User: The target is peptidyl-tRNA hydrolase from Entamoeba: MEYKMVLCVRNDIPMSIGKKCSQCAHAAIGCFQKAMEISPECIIEWENQGAKKVVVKIEDVKEFEVMKQTYEELGILYYEVVDAGRTEINPGTITVLGVGPGPTVLIDVVTGDKHLL

The starting minibinder is: NEEREEELRRLRKELREAMQRLFEKLQKKEPISEEEIRVLQRLVEKMKKHSPDPTSKKTVKILKKAIKKLKELLKEEQQ

Structure prediction before any mutation:
């Protein structure tokens, strides 16, 4: 069974390419650290498969609320990256939602219709 | 209102626990039973009845899609 991590980047707020990259890195590290505590078996399998990561774009922050609630109820871990306010965006803004690592088939039910960044 | 919210919390907990058991089976490459799929379907239908806000209604629609995917995996394993 395939495992992956998905990094859902807000495309409705101003972020430079470099900022998007750094926020994705925060999300990947956050997901990894959380999964090591909660689901170490998922990390082992995901890494054995090559640690696949996919980056998608989100056009509306309201999508994050549905995604978080759905993943919570499916038991799929996620990690929110919150900007510290060093940019032109408001402090406390959620910039990336990291999802997984976890089973691709379940992760894709929520993110499968999102476009690649 | 409080009764509806408490029931929804109970159903969400039951769903998470059922999904956890299913993930453990998937990790161990154990088969998923039709009974386990029926349990998930019943839980989501009950959640639909207790979901008053737009976010919860959208979540239920997505959960139904997730259960459909799991049912498809069961059919593939039978072949």
């Amino acid at each position: 069974m395939e495992y992956k991590m998905v990094l859902c980047v807000r495309n409705d707020i101003p972020m430079s390419i470099g900022k998007k990259c750094s926020q994705c890195a925060h999300a990947a590290i956050g997901c990894f650290q959380k999964a090591m505590e909660i689901s170490p078996e998922c990390i082992i399998e995901w890494e054995n498969q090559g640690a696949k990561k996919v980056v998608v774009k989100i056009e509306d922050v309201k999508e994050f609320e549905v995604m978080k609630q759905t993943y919570e109820e499916l038991g799929i871990l996620y990690y929110e990256v919150v900007d510290a306010g060093r940019t032109e965006i408001n402090p406390g803004t959620i910039t990336v939602l990291g999802v997984g690592p976890g089973p691709t088939v379940l992760i894709d039910v929520v993110t499968g219709d999102k476009h690649l960044l | 209102n409080e009764e509806r919210e408490e029931e929804l919390r109970r159903l969400r907990k039951e769903l998470r626990e059922a999904m956890q058991r299913l993930f453990e089976k998937l990790q161990k490459k154990e088969p998923i039973s039709e009974e386990e799929i029926r349990v998930l379907q019943r839980l989501v239908e009950k959640m639909k009845k207790h979901s008053p806000d737009p976010t919860s209604k959208k979540t239920v629609k997505i959960l139904k899609k997730a259960i459909k995917k799991l049912k498809e995996l069961l059919k593939e394993e039978q072949q």

All structures and binding changes here are computed predictions, not experimental observations.

The first design changes K to R at position 75, in the binder's third helix, where lysine has no steady contact with the target. Is that deleterious to binding?

Expert: No, it is predicted to be neutral. Arginine makes no lasting contact either, so the target probably has little to distinguish. The starting sequence remains the working design.

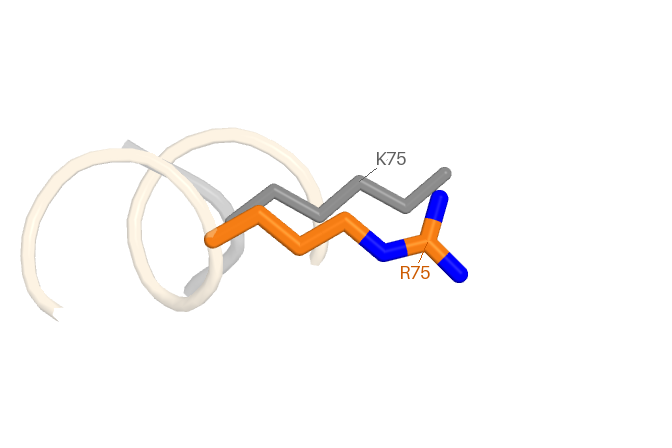
K to R at position 75, with no target residue near enough to draw; close-ups show the old side chain in gray, the new in orange and target residues in blue. In every panel, a dashed line is a polar contact in that particular model; the text goes by what most predictions agree on, which may be fewer bonds.

User: Binder K58, also in the third helix, rests against target V66. Does K to L at position 58 gain affinity?

Expert: No, predicted affinity is essentially unchanged, so lysine stays. Leucine also meets V66, while binder L73 picks up target M1 and binder L70 loses target L106. The hydrocarbon stem of lysine may already supply what V66 needs.

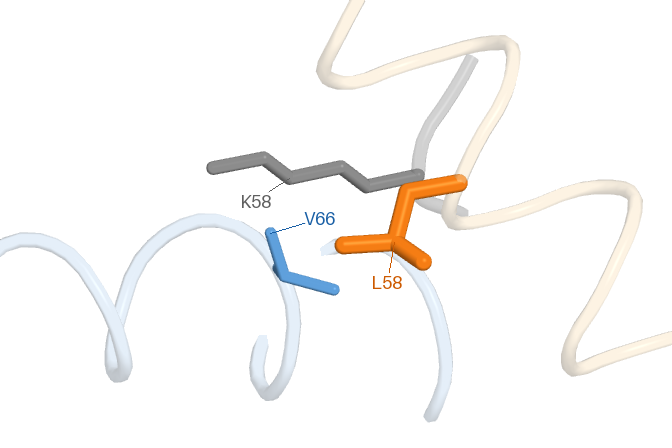
K to L at position 58, beside target V66.

User: In the binder's first helix, Q27 only grazes target Y3, E41 and C42. Is Q to I at position 27 an improvement over the working design?

Expert: Yes, a predicted improvement, and it is carried forward. Isoleucine settles against target E41 and C42. A branched, nonpolar side chain likely covers the cysteine and the glutamate's stem better than a flexible amide does.

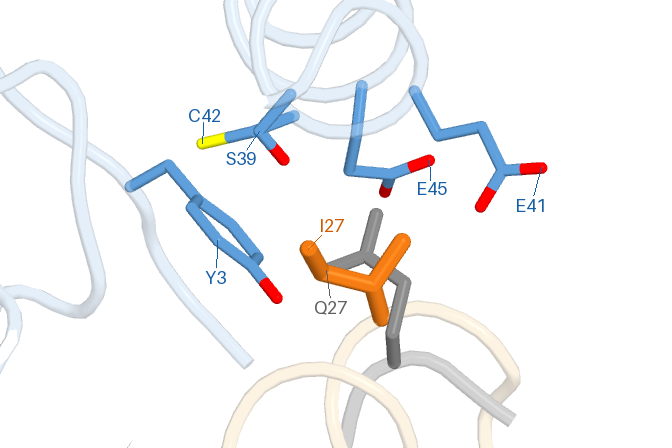
Q to I at position 27, with target Y3, E41 and C42 among the neighbors.

User: Binder R16, in the first helix, lies against target E72. Does R to F at position 16 leave affinity intact?

Expert: No, predicted affinity drops, and arginine stays. Phenylalanine contacts target G75 instead. Binder K65 gains target V109, but binder L70 loses target L106. An aromatic ring is probably a poor partner for the acidic patch formed by target E72 and E73.

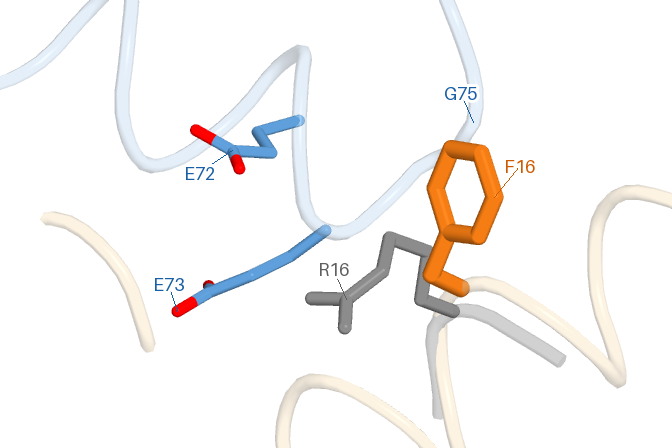
R to F at position 16, near target E72, E73 and G75.

User: One turn along, binder M19 touches target L74. Is M to A at position 19 deleterious?

Expert: No, it is neutral in the model and is not adopted. Alanine still touches L74. Binder R16 and Q20 gain target G75, binder L63 trades target E73 for T70, and binder L26 loses target M1. This resettling may compensate for the smaller side chain.

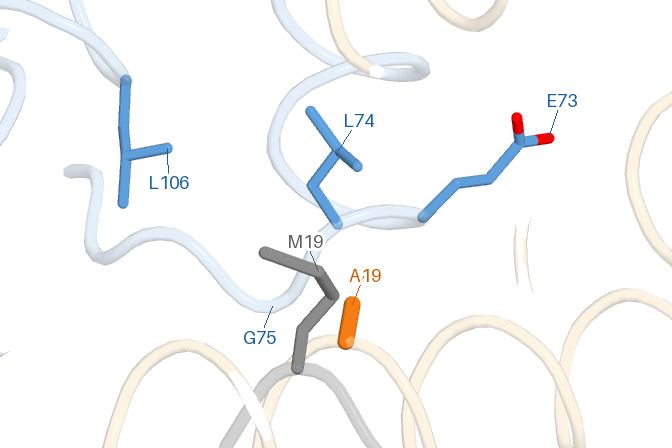
M to A at position 19, near target E73, L74, G75 and L106.

User: Back at binder K58, which sits on target V66, is K to W at position 58 a gain-of-affinity mutation?

Expert: No, it reduces predicted affinity and is dropped. Tryptophan keeps V66, but binder S56 loses its hydrogen bond to target Q69, binder T59 leaves Q69, and binder A66 leaves target V109. Since leucine is tolerated here, the likely trouble is bulk disturbing how the third helix sits.

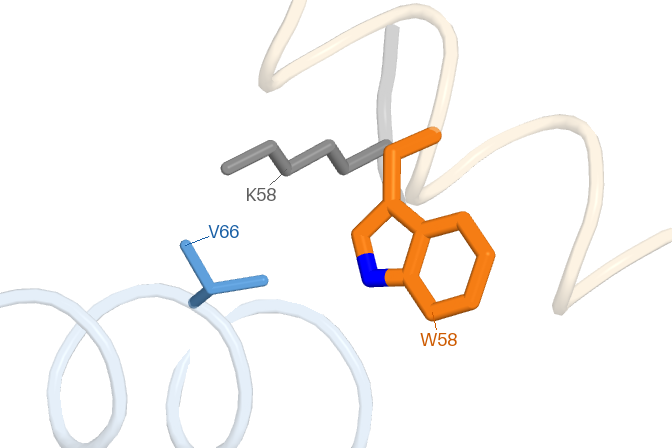
K to W at position 58, beside target V66.

User: Next door, binder T59 contacts target Q69 and T70 and forms a hydrogen bond with T70. Does T to V at position 59 improve on the working design?

Expert: Yes, it is predicted to bind better and joins the working design. Valine keeps both neighbors and adds target V66. The hydrogen bond goes, as do binder S56's bond to target Q69 and binder T55's contact with V66. Valine is shaped like threonine, with a methyl replacing the hydroxyl, so nonpolar packing seems worth more here than those bonds.

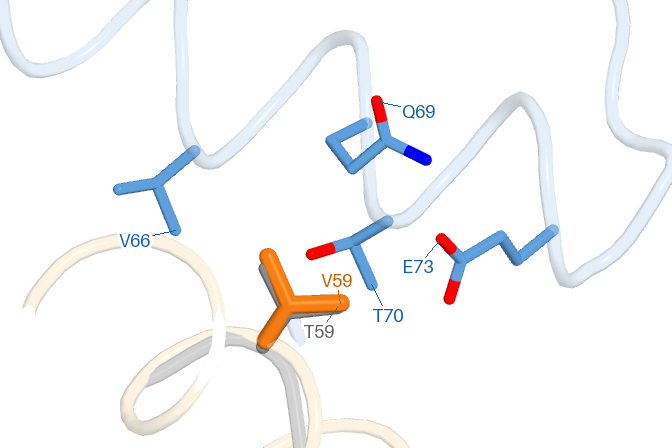
T to V at position 59, near target V66, Q69, T70 and E73.

User: Binder K28, in the first helix, just brushes target E41. Does K to E at position 28 preserve affinity?

Expert: Yes, predicted affinity is intact, though with no gain, so lysine stays. Glutamate has no steady target contact. That a charge reversal matters so little suggests the pairing with E41 contributes little.

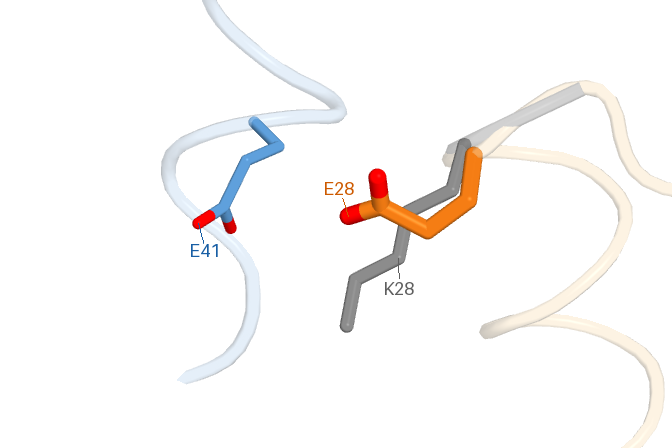
K to E at position 28, near target E41.

User: Binder L70, in the third helix, packs against target L106. Does L to M at position 70 harm binding?

Expert: Yes, it is predicted to be deleterious, and leucine stays. Methionine still reaches L106, but binder F23 loses target I76. Both side chains are nonpolar, so shape is the likelier issue: branched leucine may support the surrounding packing better than a flexible, straight chain.

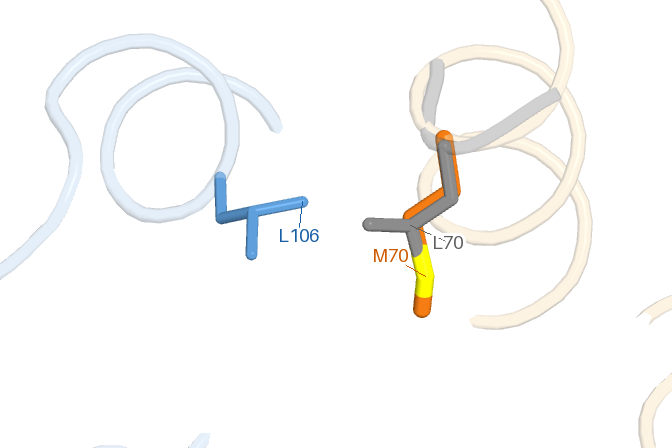
L to M at position 70, beside target L106.

User: Returning to binder R16, against target E72, does R to Q at position 16 raise affinity?

Expert: No, computed affinity is about the same, and arginine is kept. Glutamine contacts target E73 instead. Given the phenylalanine result, this position seems to prefer a flexible polar side chain without requiring a positive charge.

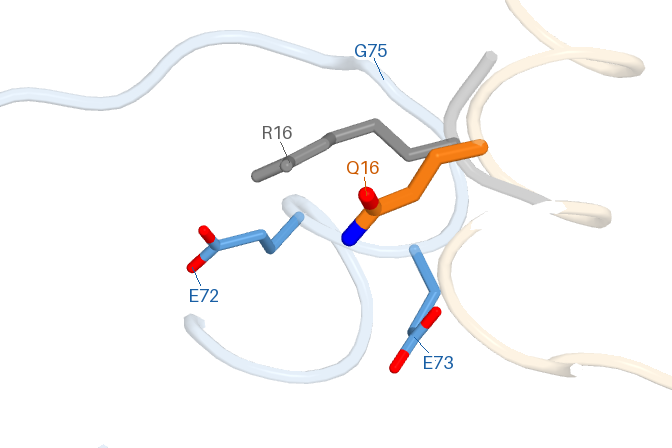
R to Q at position 16, near target E72, E73 and G75.

User: Binder I62, in the third helix, touches target T70, V109 and V110. Is I to L at position 62 an improvement?

Expert: Yes, the model favors it, and leucine enters the working design. It keeps T70 and V109 and gives up V110, while binder K65 gains V109. The contacts alone don't explain the gain. Leucine, which branches farther from the backbone, may sit more comfortably in the helix.

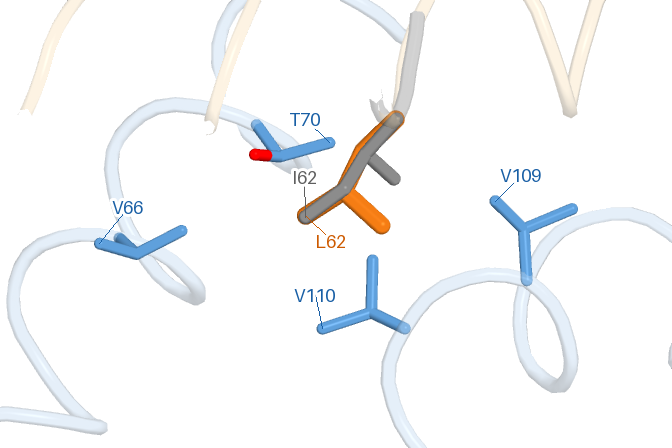
I to L at position 62, near target V66, T70, V109 and V110.

User: Binder M19 still rests on target L74. Does M to Q at position 19 leave affinity intact?

Expert: No, predicted affinity drops sharply, so methionine stays. Glutamine touches target E73 and L74. Binder F23 swaps target L74 for P103, and binder K65 loses target V109. Alanine is tolerated here, so the likely cost is burying a polar amide against leucine, which cannot replace the hydrogen bonds the amide makes with water.

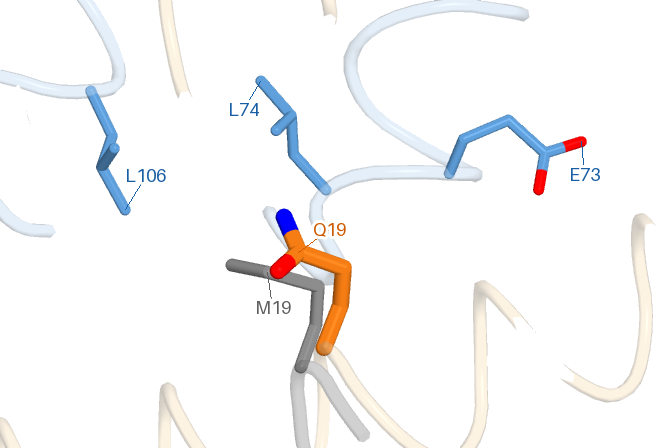
M to Q at position 19, near target E73, L74 and L106.

User: Binder L62 now contacts target T70 and V109. Is L to Y at position 62 deleterious?

Expert: No, it is predicted to be neutral, and leucine is retained. Tyrosine keeps both contacts and extends to target V66 and V110, while binder K65 loses V109. There appears to be room for a ring, but the wider reach brings no net benefit.

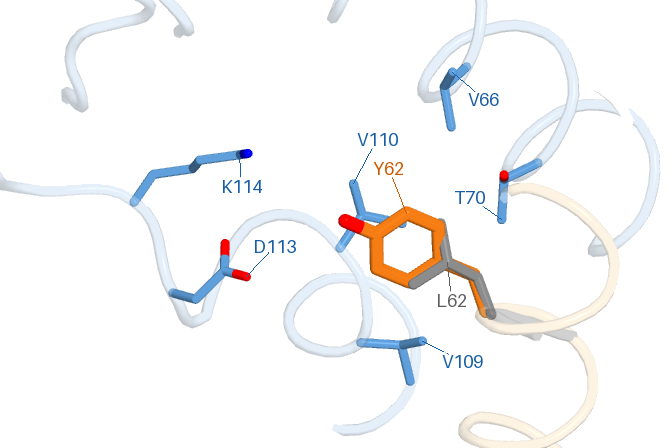
L to Y at position 62, with target V66, T70, V109 and V110 among the neighbors.

User: Binder F23, in the first helix, spans target L74, G75, I76 and L106. Is F to L at position 23 a gain-of-affinity mutation?

Expert: Yes, predicted affinity improves, and the mutation is carried forward. Leucine itself contacts only G75. Binder I27 gains target Y3, and binder K65 loses target V109. A smaller side chain may let the first helix settle closer to the target, though the contacts explain the gain only partly.

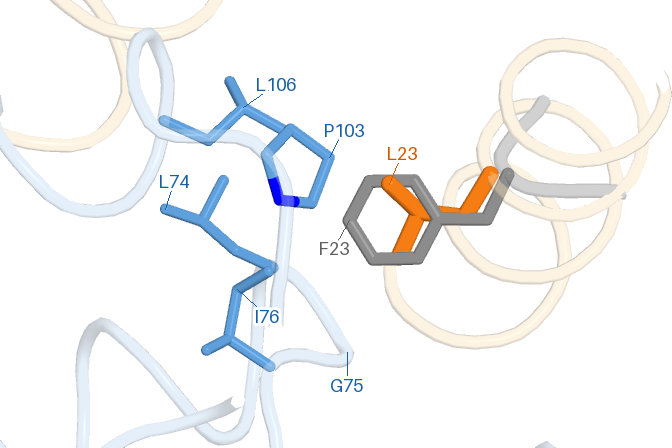
F to L at position 23, near target L74, G75, I76, P103 and L106.

User: Binder L26, a turn further on, touches target M1. Is L to M at position 26 better than the working design?

Expert: No, it is on par in the predictions, so leucine stays. Methionine keeps M1 and also reaches target L106, and binder L23 gains target P103. Either nonpolar side chain seems adequate here.

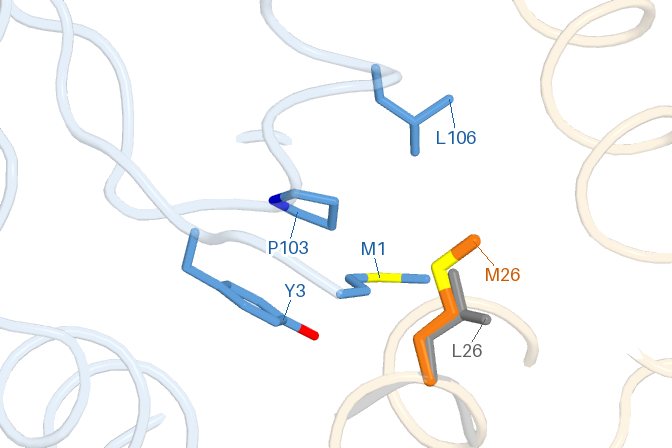
L to M at position 26, near target M1, Y3, P103 and L106.

User: With leucine now at binder position 23, M19 still contacts target L74. Does M to Q at position 19 leave affinity intact in this setting?

Expert: No, predicted affinity drops again, though less steeply, and methionine stays. Glutamine packs against L74 and forms a hydrogen bond to its backbone. Binder L15 gains target E73 and binder L23 gains target P103, while binder L73 loses target M1. The hydrogen bond may repay part of the cost of burying the amide, but apparently not all.

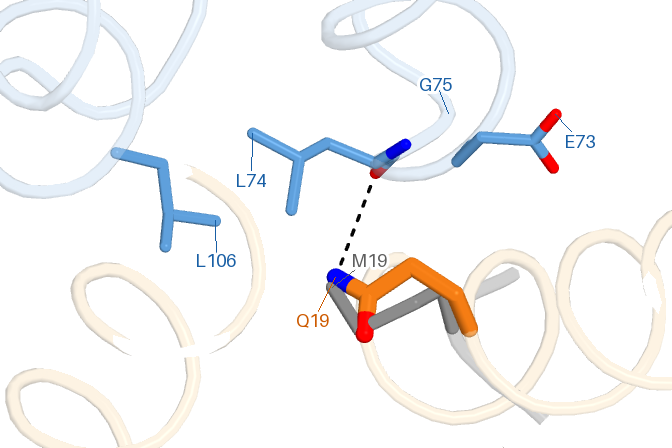
M to Q at position 19 alongside binder L23, near target E73, L74, G75 and L106.

User: Which design is best overall, and what does this target want from a binder?

Expert: The best combines F to L at position 23, Q to I at 27, T to V at 59 and I to L at 62. It is predicted to bind far better than the start, with a confidently modelled interface: NEEREEELRRLRKELREAMQRLLEKLIKKEPISEEEIRVLQRLVEKMKKHSPDPTSKKVVKLLKKAIKKLKELLKEEQQ

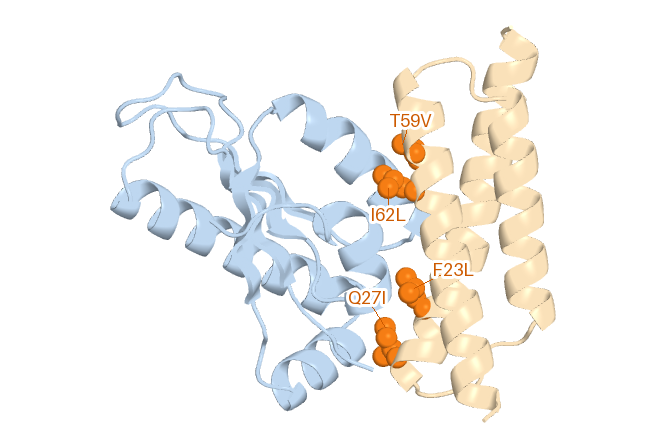
The final complex, with the target in pale blue, the binder in pale orange and the side chains that differ from the start as orange spheres.

The predictions favor two helices presenting mostly medium-sized, nonpolar side chains. On the binder's first helix, that means isoleucine at 27 against target Y3, E41 and C42, leucine at 23 over target G75, methionine or alanine at 19 on target L74, and leucine or methionine at 26 by target M1.

On the third helix, they favor valine at 59 against target V66, Q69 and T70, leucine or tyrosine at 62 on target T70 and V109, and leucine at 70 on target L106. Binder L63 and A66 also cover target L74, though neither is varied here.

Beside target E72 and E73, binder position 16 is best kept polar, as arginine or glutamine. Binder R12, also unvaried, forms a salt bridge with E73. The mutations tried at binder positions 28 and 75 matter little.

The predictions argue against glutamine at binder position 19, phenylalanine at 16, tryptophan at 58 and methionine at 70. They also suggest that a well-fitting side chain counts for more than one that touches more of the target or adds a hydrogen bond.